The target is a four helix bundle protein from the PVC group.

Target sequence: MTSPHFHHEKLTAYQRAIEFVAWVEGVNQEITGRSAAKEQLDRASTSILLNLAEGNGKRSAADRRRFFDIARGSAVECAACLDVFVAKNLITRERAREGKAILHEAVAMISGLISHFSTKIGEDAEGYGLAEFGDKETREGDKKQDSIRP

Starting minibinder sequence: MKSLHIYIREKDGSMTLVKVRNGKAALLITLDKDGNFTVKEMTKEEVEEVIKEVEENKSSYTKYIIIVE

Co-folded model of the target and the binder:
């Protein structure tokens, strides 16, 4: 039972994310040579798509939101990567603005998805508070409390 | 080592993206006209078949990018 507004936001988020990754491929092709900067942008941009797909496949609202949060974080990382490209004179400020315009739309739509599932978490009775640490992710996480449960 | 990045946009708004990852596996990302969004891994053999099909049919796409290294 999905509202038309949610469906539109989801579709637009996917479209903009795909467009952005395609834009990145074009930019990285134009830049000669290898570099850590190109690899980081490639990885961060791909992460947007992978995490949108993960969030789309989950049933619980909490899990969906968690993956959409990660996708949004990856999009913010991509914007930072473009700033690094400009600082290194790999692309112009104007070219970076092209990519950021696509990212801005993607982030707006993903933020709508996050809000949607933040509201539903209370209704669906899924687990809360497991986004940064979770039984399903194992024991060592980065910020996990030290207590361990069998 | 072979790298491949293919982006296709069709007239009905559907989109396909193929990305070779680390030269070992590729991701096939599709968004169809009905909004179905899927991501799957492809073998190297499947990637080679996609390259061939795209090159044979690229005149039918409204927008595409093909990068092979």
């Amino acid at each position: 039972m999905t509202s038309p507004h949610f469906h539109h936001e989801k579709l637009t988020a996917y479209q903009r994310a795909i467009e952005f990754v395609a834009w990145v491929e074009g930019v990285n092709q134009e830049i000669t040579g290898r570099s850590a900067a190109k690899e980081q942008l490639d990885r961060a941009s791909t992460s947007i798509l992978l995490n949108l797909a993960e969030g789309n496949g989950k049933r619980s609202a909490a899990d969906r939101r968690r993956f959409f949060d990660i996708a949004r974080g990856s999009a913010v990382e991509c914007a930072a990567c473009l700033d690094v490209f400009v600082a290194k004179n790999l692309i112009t400020r104007e070219r970076a603005r092209e990519g950021k315009a696509i990212l801005h739309e993607a982030v707006a739509m993903i933020s709508g998805l996050i809000s949607h599932f933040s509201t539903k978490i209370g209704e669906d009775a899924e687990g809360y508070g497991l986004a940064e640490f979770g039984d399903k992710e194992t024991r060592e996480g980065d910020k996990k409390q030290d207590s361990i449960r069998p | 080592m072979k790298s491949l990045h293919i982006y296709i946009r069709e007239k009905d708004g559907s989109m396909t993206l193929v990305k070779v990852r680390n030269g070992k596996a590729a991701l096939l990302i599709t968004l169809d006209k009905d909004g179905n969004f899927t991501v799957k891994e492809m073998t190297k053999e499947e990637v080679e078949e996609v390259i061939k099909e795209v090159e044979e049919n690229k005149s039918s796409y409204t927008k595409y990018i093909i990068i092979v290294e």

All structures and binding outcomes described here were predicted computationally, and none was measured.

## Candidate 1: L31K

With L31K introduced, the binder's predicted affinity for the target fell sharply. L31, on the binder's third strand, had nestled against target residues L11, Y14, Q15 and I18. With lysine there, the binder could not be placed reliably, probably because a charged group is costly to bury in such a nonpolar patch. The edit was dropped.

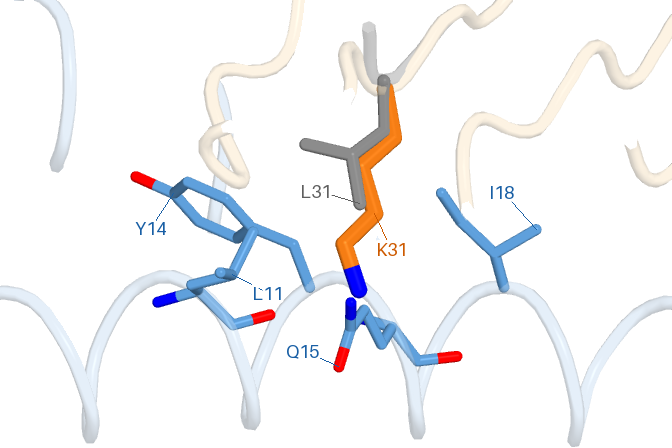
L31K laid onto the parent's pose, with the old side chain in gray, the new one in orange and target L11, Y14, Q15 and I18 in blue. Dashes in these pictures mark polar contacts in a single prediction; only those that persist from model to model count as bonds in the text.

## Candidate 2: K19H

K19H produced much weaker predicted binding. On the second strand, K19 had formed salt bridges with target E25 and D42 and rested against T46. Histidine is shorter and mostly uncharged, so it presumably could not serve these acidic residues. No dependable binding arrangement emerged, and lysine stayed.

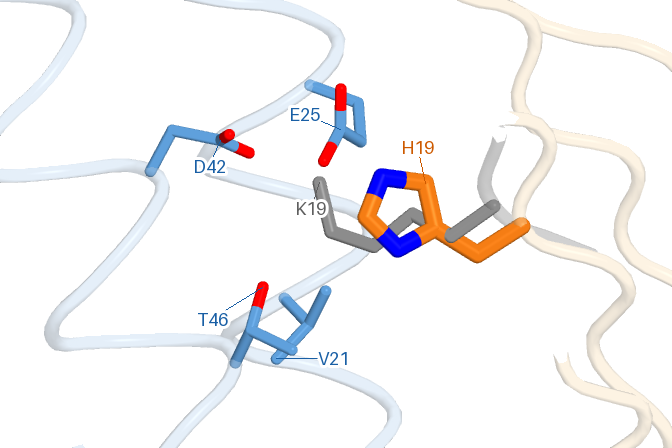
K19H laid onto the parent's pose, near target V21, E25, D42 and T46.

## Candidate 3: I65Q

Against the parent sequence, I65Q likely won on binding. Both side chains at this fifth-strand position only grazed target A22. Elsewhere, binder H5 settled against A22 but lost its hydrogen bond to target E25, and binder K19 drew away from target T46. These shifts do not clearly explain the gain. This candidate became the parent sequence.

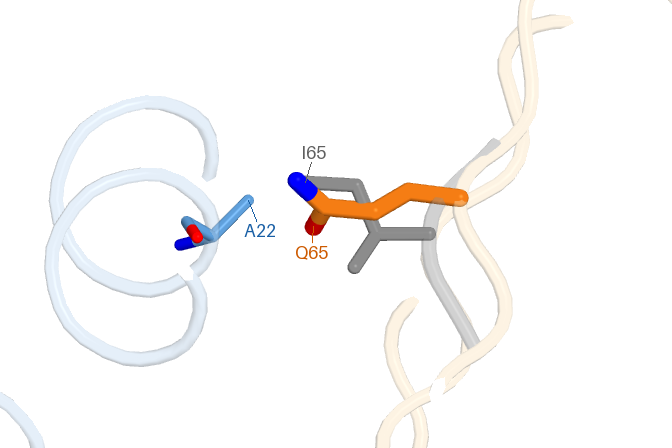
I65Q beside target A22.

## Candidate 4: I29L + F37N + E69D

With I29L + F37N + E69D in place, the binder was predicted to underperform the parent sequence. F37, on the fourth strand, had lain against target Y14, I18, L49, L52 and A53. Asparagine kept only Y14 and added a hydrogen bond to N56. Binder position 29 traded target I18 for L49, and the shorter D69 lost the hydrogen bond that E69 had made to target Q29.

Binder L31 also let go of target I18. Thinner nonpolar coverage is a plausible cause, though no single edit can be blamed, and none was kept.

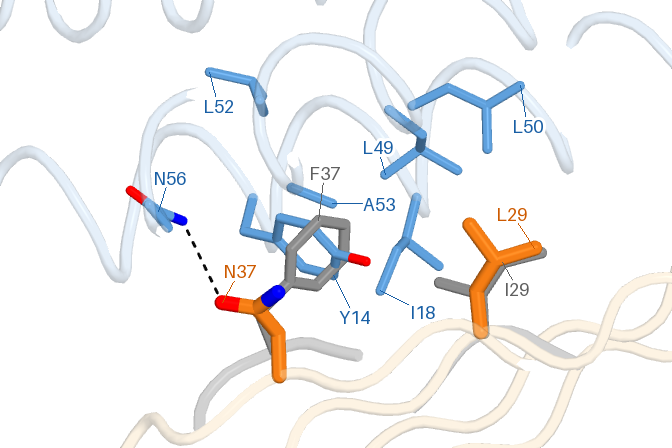
F37N and I29L among target Y14, I18, L49, L50, L52, A53 and N56.

## Candidate 5: I67Q

When introduced into this binder, I67Q improved predicted binding. On the fifth strand, I67 had leaned on target E25 and Q29. Glutamine stayed against Q29 and hydrogen-bonded to it, a pairing that suits two amides. Binder K19 also gained a hydrogen bond to target T46, while binder R21 lost its salt bridge to D42. The new bonds may have outweighed that loss, and the edit was carried forward.

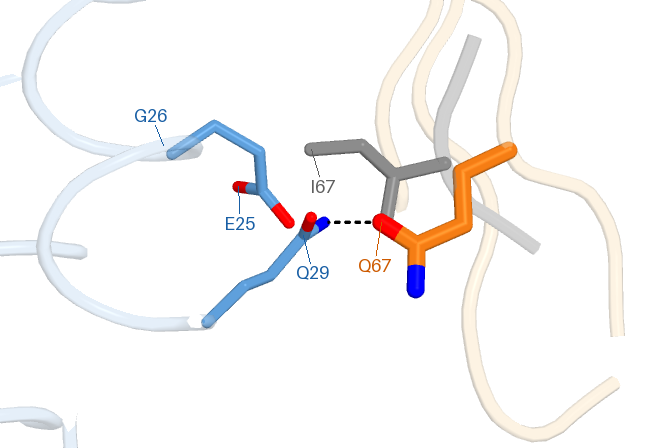
I67Q with target E25, G26 and Q29.

## Candidate 6: H5Q

When H5Q was applied, modelled binding weakened greatly. H5, on the first strand, had covered target A22 and E25, whereas glutamine reached only E25. The hydrogen bond from binder K19 to target T46 also disappeared. A flexible polar chain may cover alanine's methyl group less well than a ring does. Histidine was retained.

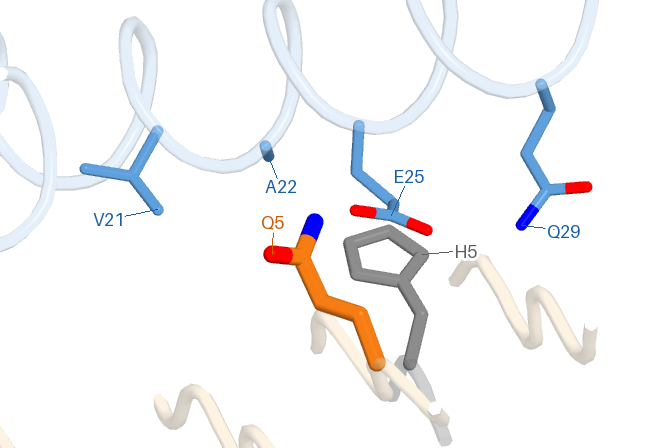
H5Q near target V21, A22, E25 and Q29.

## Candidate 7: Y7F

With Y7F introduced, predicted affinity fell. Both rings sat against target I18 and A22 from the first strand, so the contacts leave the decline unexplained. The only chemical difference was tyrosine's hydroxyl group, and the parent sequence kept it.

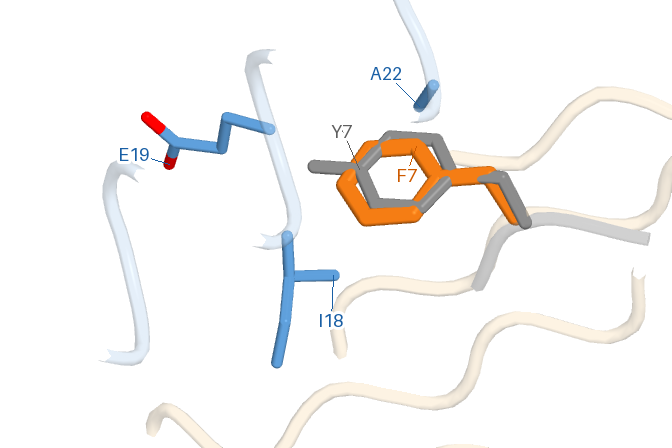
Y7F beside target I18, E19 and A22.

## Candidate 8: H5D

H5D produced weaker computed binding and was discarded. Aspartate gave up histidine's contact with target A22 and put a negative charge beside E25, although binder K19 came to rest against target T46. Repulsion may have contributed, but neutral glutamine had fared worse still. The loss of A22, common to both edits, is the more consistent explanation.

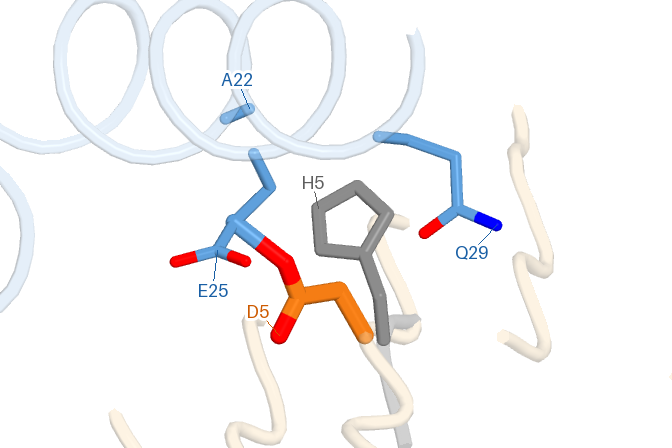
H5D near target A22, E25 and Q29.

## Candidate 9: L27D

Against the parent sequence, L27D likely lost on binding by a wide margin. L27, on the third strand, had only brushed target T46 and L50, yet aspartate left the binder without a credible docked position. Even a lightly engaged site may be too sheltered from water for a short, charged side chain. Leucine stayed.

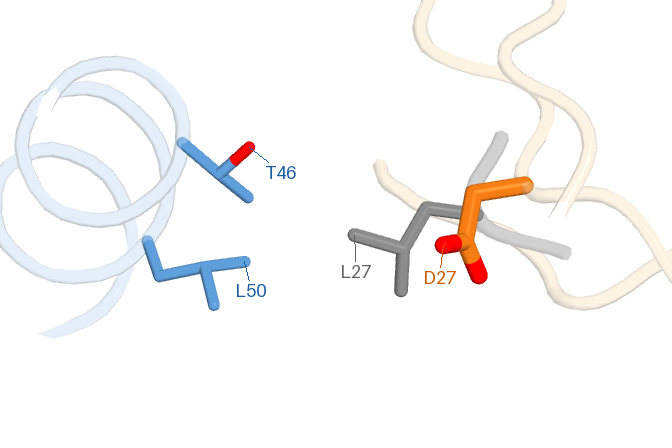
L27D with target T46 and L50.

## Candidate 10: L4A + H5L

With L4A + H5L in place, the binder was predicted to far outperform the parent sequence. Position 4 had no lasting target contact before or after. L5 kept histidine's contacts with target A22 and E25 and added V21, a natural partner for a nonpolar side chain. Binder Q65 now rested on target A22 and hydrogen-bonded to its backbone, and binder Q67 bonded to the backbone of G26. Binder K19 lost its hold on target V21 and T46.

Leucine's fit is the likelier source of the gain, but neither edit was tried alone. Both entered the parent sequence.

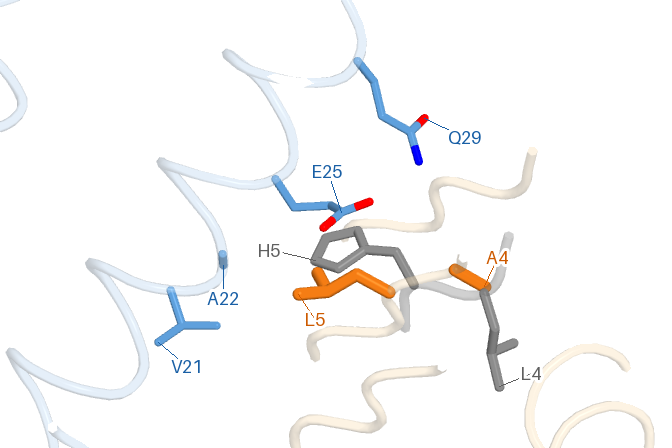
H5L and L4A, with target V21, A22, E25 and Q29.

## Candidate 11: G35R

When introduced into this binder, G35R impaired predicted binding. G35, on the fourth strand, had lain just within reach of target L11 and Y14, and arginine made firmer contact with L11. The added contact evidently did not pay, perhaps because glycine allows a backbone shape that arginine resists. The edit was not kept.

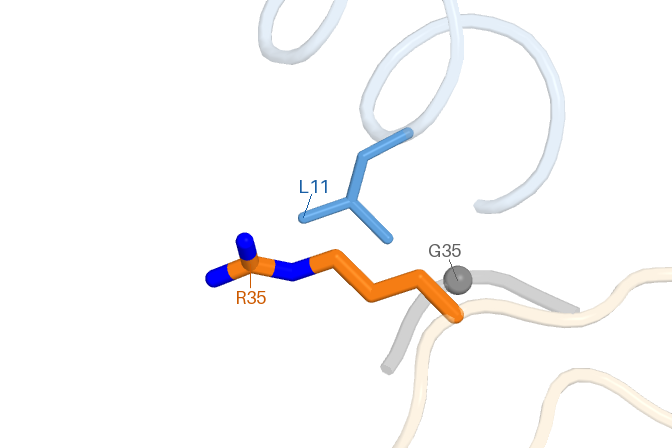
G35R beside target L11.

## Candidate 12: K40R

When K40R was applied, modelled binding weakened markedly, and the edit was set aside. Neither residue at this fourth-strand position engaged the target steadily. Even so, binder L5 lost target V21, and binder Q65 lost both its packing and its backbone hydrogen bond at A22. The effect seems indirect, and how so mild a substitution caused it is unclear.

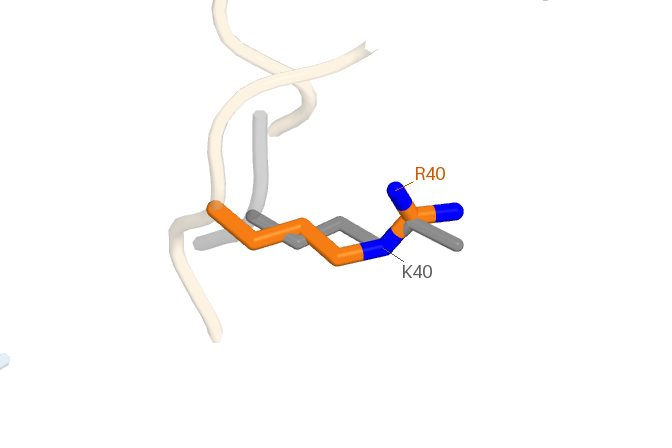
K40R, with no target residue close enough to be drawn.

## Candidate 13: S3N + A4V + F37L

With S3N + A4V + F37L introduced, predicted affinity held roughly steady. N3 lost serine's faint contact with target E25 and Q29, and position 4 remained uninvolved. L37 kept target Y14, L52 and A53, gave up I18 and L49, and hydrogen-bonded to N56 through its backbone. Binder I29, V39 and Q67 also lost contacts, with target I18, A53 and G26 respectively. Leucine may have preserved enough nonpolar packing to get by, but the parent sequence stayed unchanged.

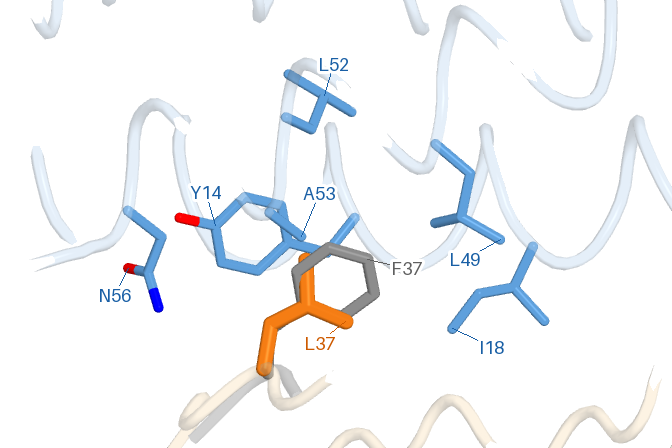
F37L among target Y14, I18, L49, L52, A53 and N56.

## Candidate 14: V20Y + E53Y + Q67I

V20Y + E53Y + Q67I produced tighter predicted binding. Positions 20, on the second strand, and 53, in the binder's helix, made no lasting target contact before or after. The restored I67 lay against target E25 and Q29 without glutamine's bond to the G26 backbone. Binder R21 took over the salt bridge to target E25 from K19, which regained its hydrogen bond to T46.

The tyrosines may have acted through the binder's own fold, but the credit cannot be divided, especially as glutamine had earlier beaten isoleucine at position 67. All three edits were carried forward.

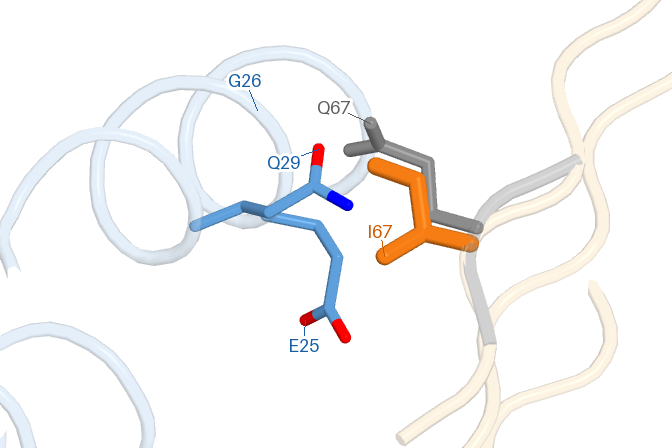
Q67I with target E25, G26 and Q29.

## Candidate 15: L27T + L31A + I67M

Against the parent sequence, L27T + L31A + I67M likely lost heavily on binding. T27 no longer reached the target. A31 kept only target Y14, with a backbone hydrogen bond, abandoning L11, Q15 and I18. M67 touched target A22 and E25 instead of E25 and Q29. The binder shifted on the target, and its R9 and M15 both lost target E19. Shrinking the leucines may have unseated it, although the edits were not separated. All were dropped.

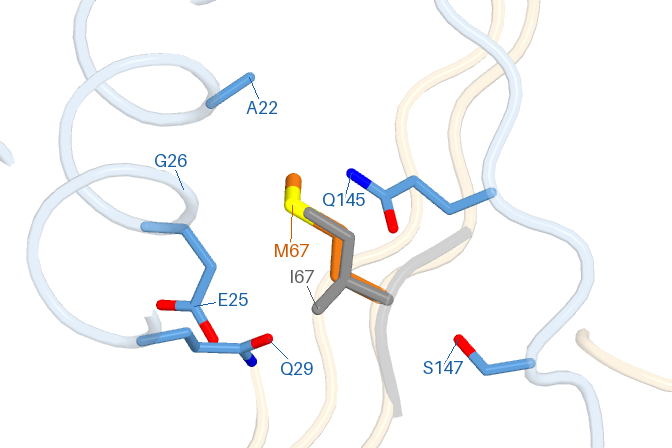
I67M with the old binder laid onto the new pose, near target A22, E25, G26, Q29, Q145 and S147.

## Candidate 16: F37L

With F37L alone in place, the binder was predicted to roughly match the parent sequence. Leucine again held target Y14, L52 and A53 while releasing I18 and L49. Binder V39 picked up target L50, and binder I29 lost I18. This site appears to accept a smaller nonpolar side chain without an aromatic ring. With no clear gain, F37 remained.

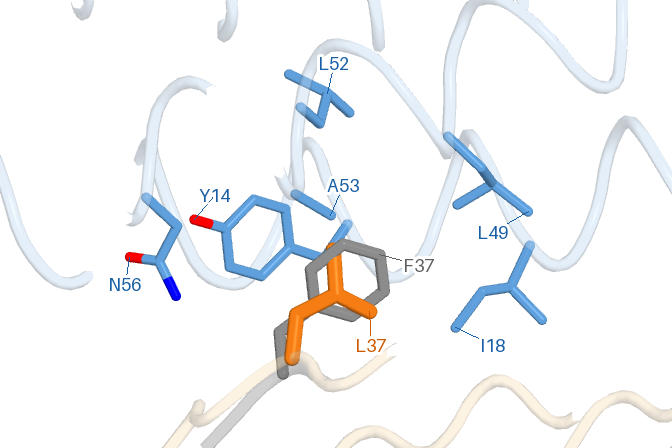
F37L with target Y14, I18, L49, L52, A53 and N56.

## Candidate 17: L27E

When introduced into this binder, L27E impaired computed binding. Glutamate pressed against target L50, which leucine had only skimmed, and the binder moved on the target. The setback was smaller than with aspartate in an earlier parent sequence, possibly because the longer chain can offer carbon to L50 while holding its charge farther out. Leucine was kept.

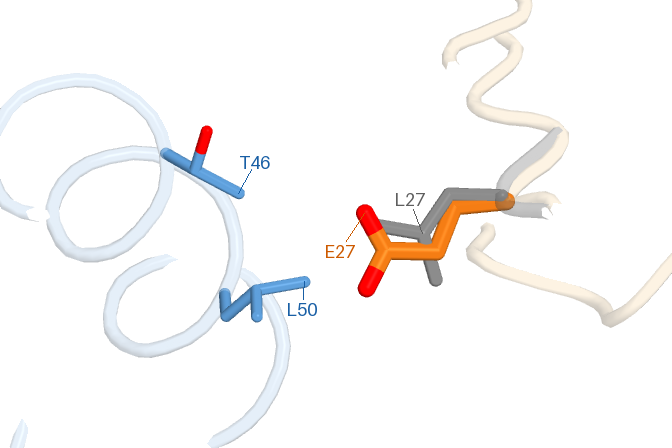
L27E beside target T46 and L50.

## Candidate 18: I67W

When I67W was applied, modelled binding persisted essentially unchanged. Tryptophan covered target G26 as well as E25 and Q29, and binder K19 gained a hydrogen bond to the backbone of target D42. However, binder L5 lost target V21 and A22. The bulky ring may have gained surface at its neighbor's expense, and it was not adopted.

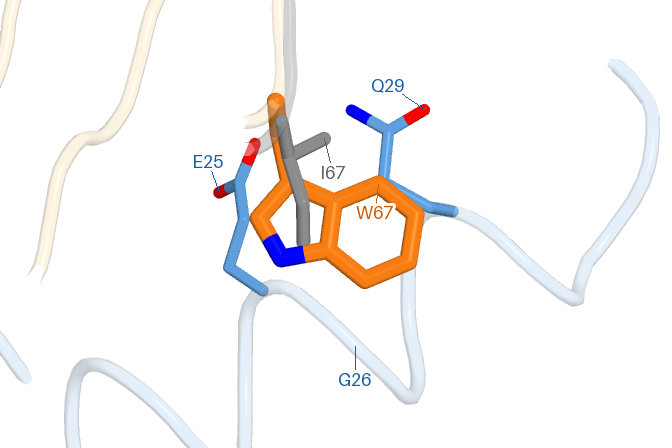
I67W against target E25, G26 and Q29.

## Candidate 19: L5V + Q65N

With L5V + Q65N introduced, predicted affinity fell steeply. Each edit shortened a side chain by one carbon. V5 kept target E25 but lost V21 and A22, while N65 lost both the packing and the backbone hydrogen bond at A22. Binder K19 regained a salt bridge to target E25, apparently too little compensation. Reach seems to matter here, though either edit could be responsible. Neither was kept.

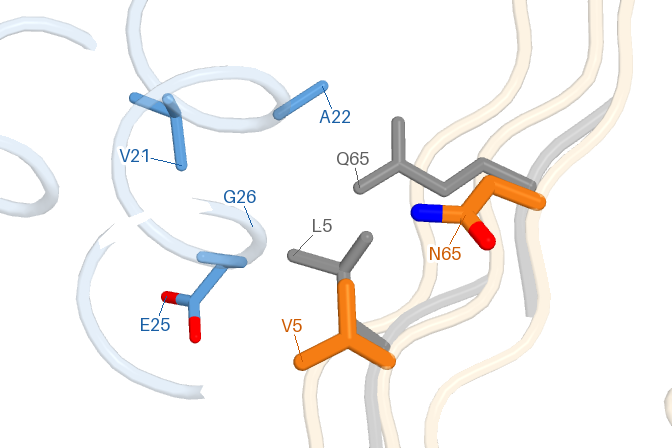
L5V and Q65N near target V21, A22, E25 and G26.

## What the predictions favor

Candidate 14 was the best overall, with a confidently modelled interface and far better predicted binding than the starting design. It carried L4A + H5L + V20Y + E53Y + I65Q.

Final sequence: MKSALIYIREKDGSMTLVKYRNGKAALLITLDKDGNFTVKEMTKEEVEEVIKYVEENKSSYTKYQIIVE

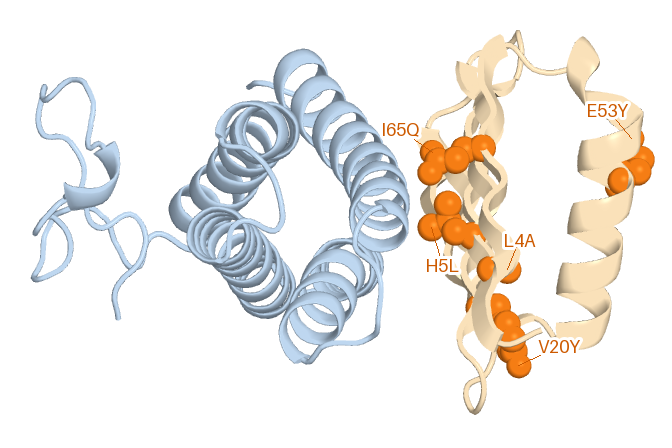
The final complex, with the target in pale blue, the binder in pale orange and side chains that differ from the start as orange spheres.

The predictions favor a binder that lays nonpolar strand residues across the target's helices. Binder L31 and phenylalanine or leucine at position 37 cover the patch around target Y14, supported by Y7, M15 and I29 at target I18. Near target V21 and A22, the preferred pair is leucine at binder position 5 and glutamine at 65, long enough to reach the target backbone. Position 67, facing target E25 and Q29, is more permissive, accepting isoleucine, glutamine or tryptophan.

Positive charges belong opposite the target's acidic residues: binder R9 at E19, K19 at D42, and R21 at E25 and D42. The predictions disfavor lysine at binder position 31, acids at 27, glutamine or aspartate at 5, histidine at 19, and shortening 5 and 65 together. They also favor keeping binder Y7, G35 and K40, whose value was not apparent from their contacts.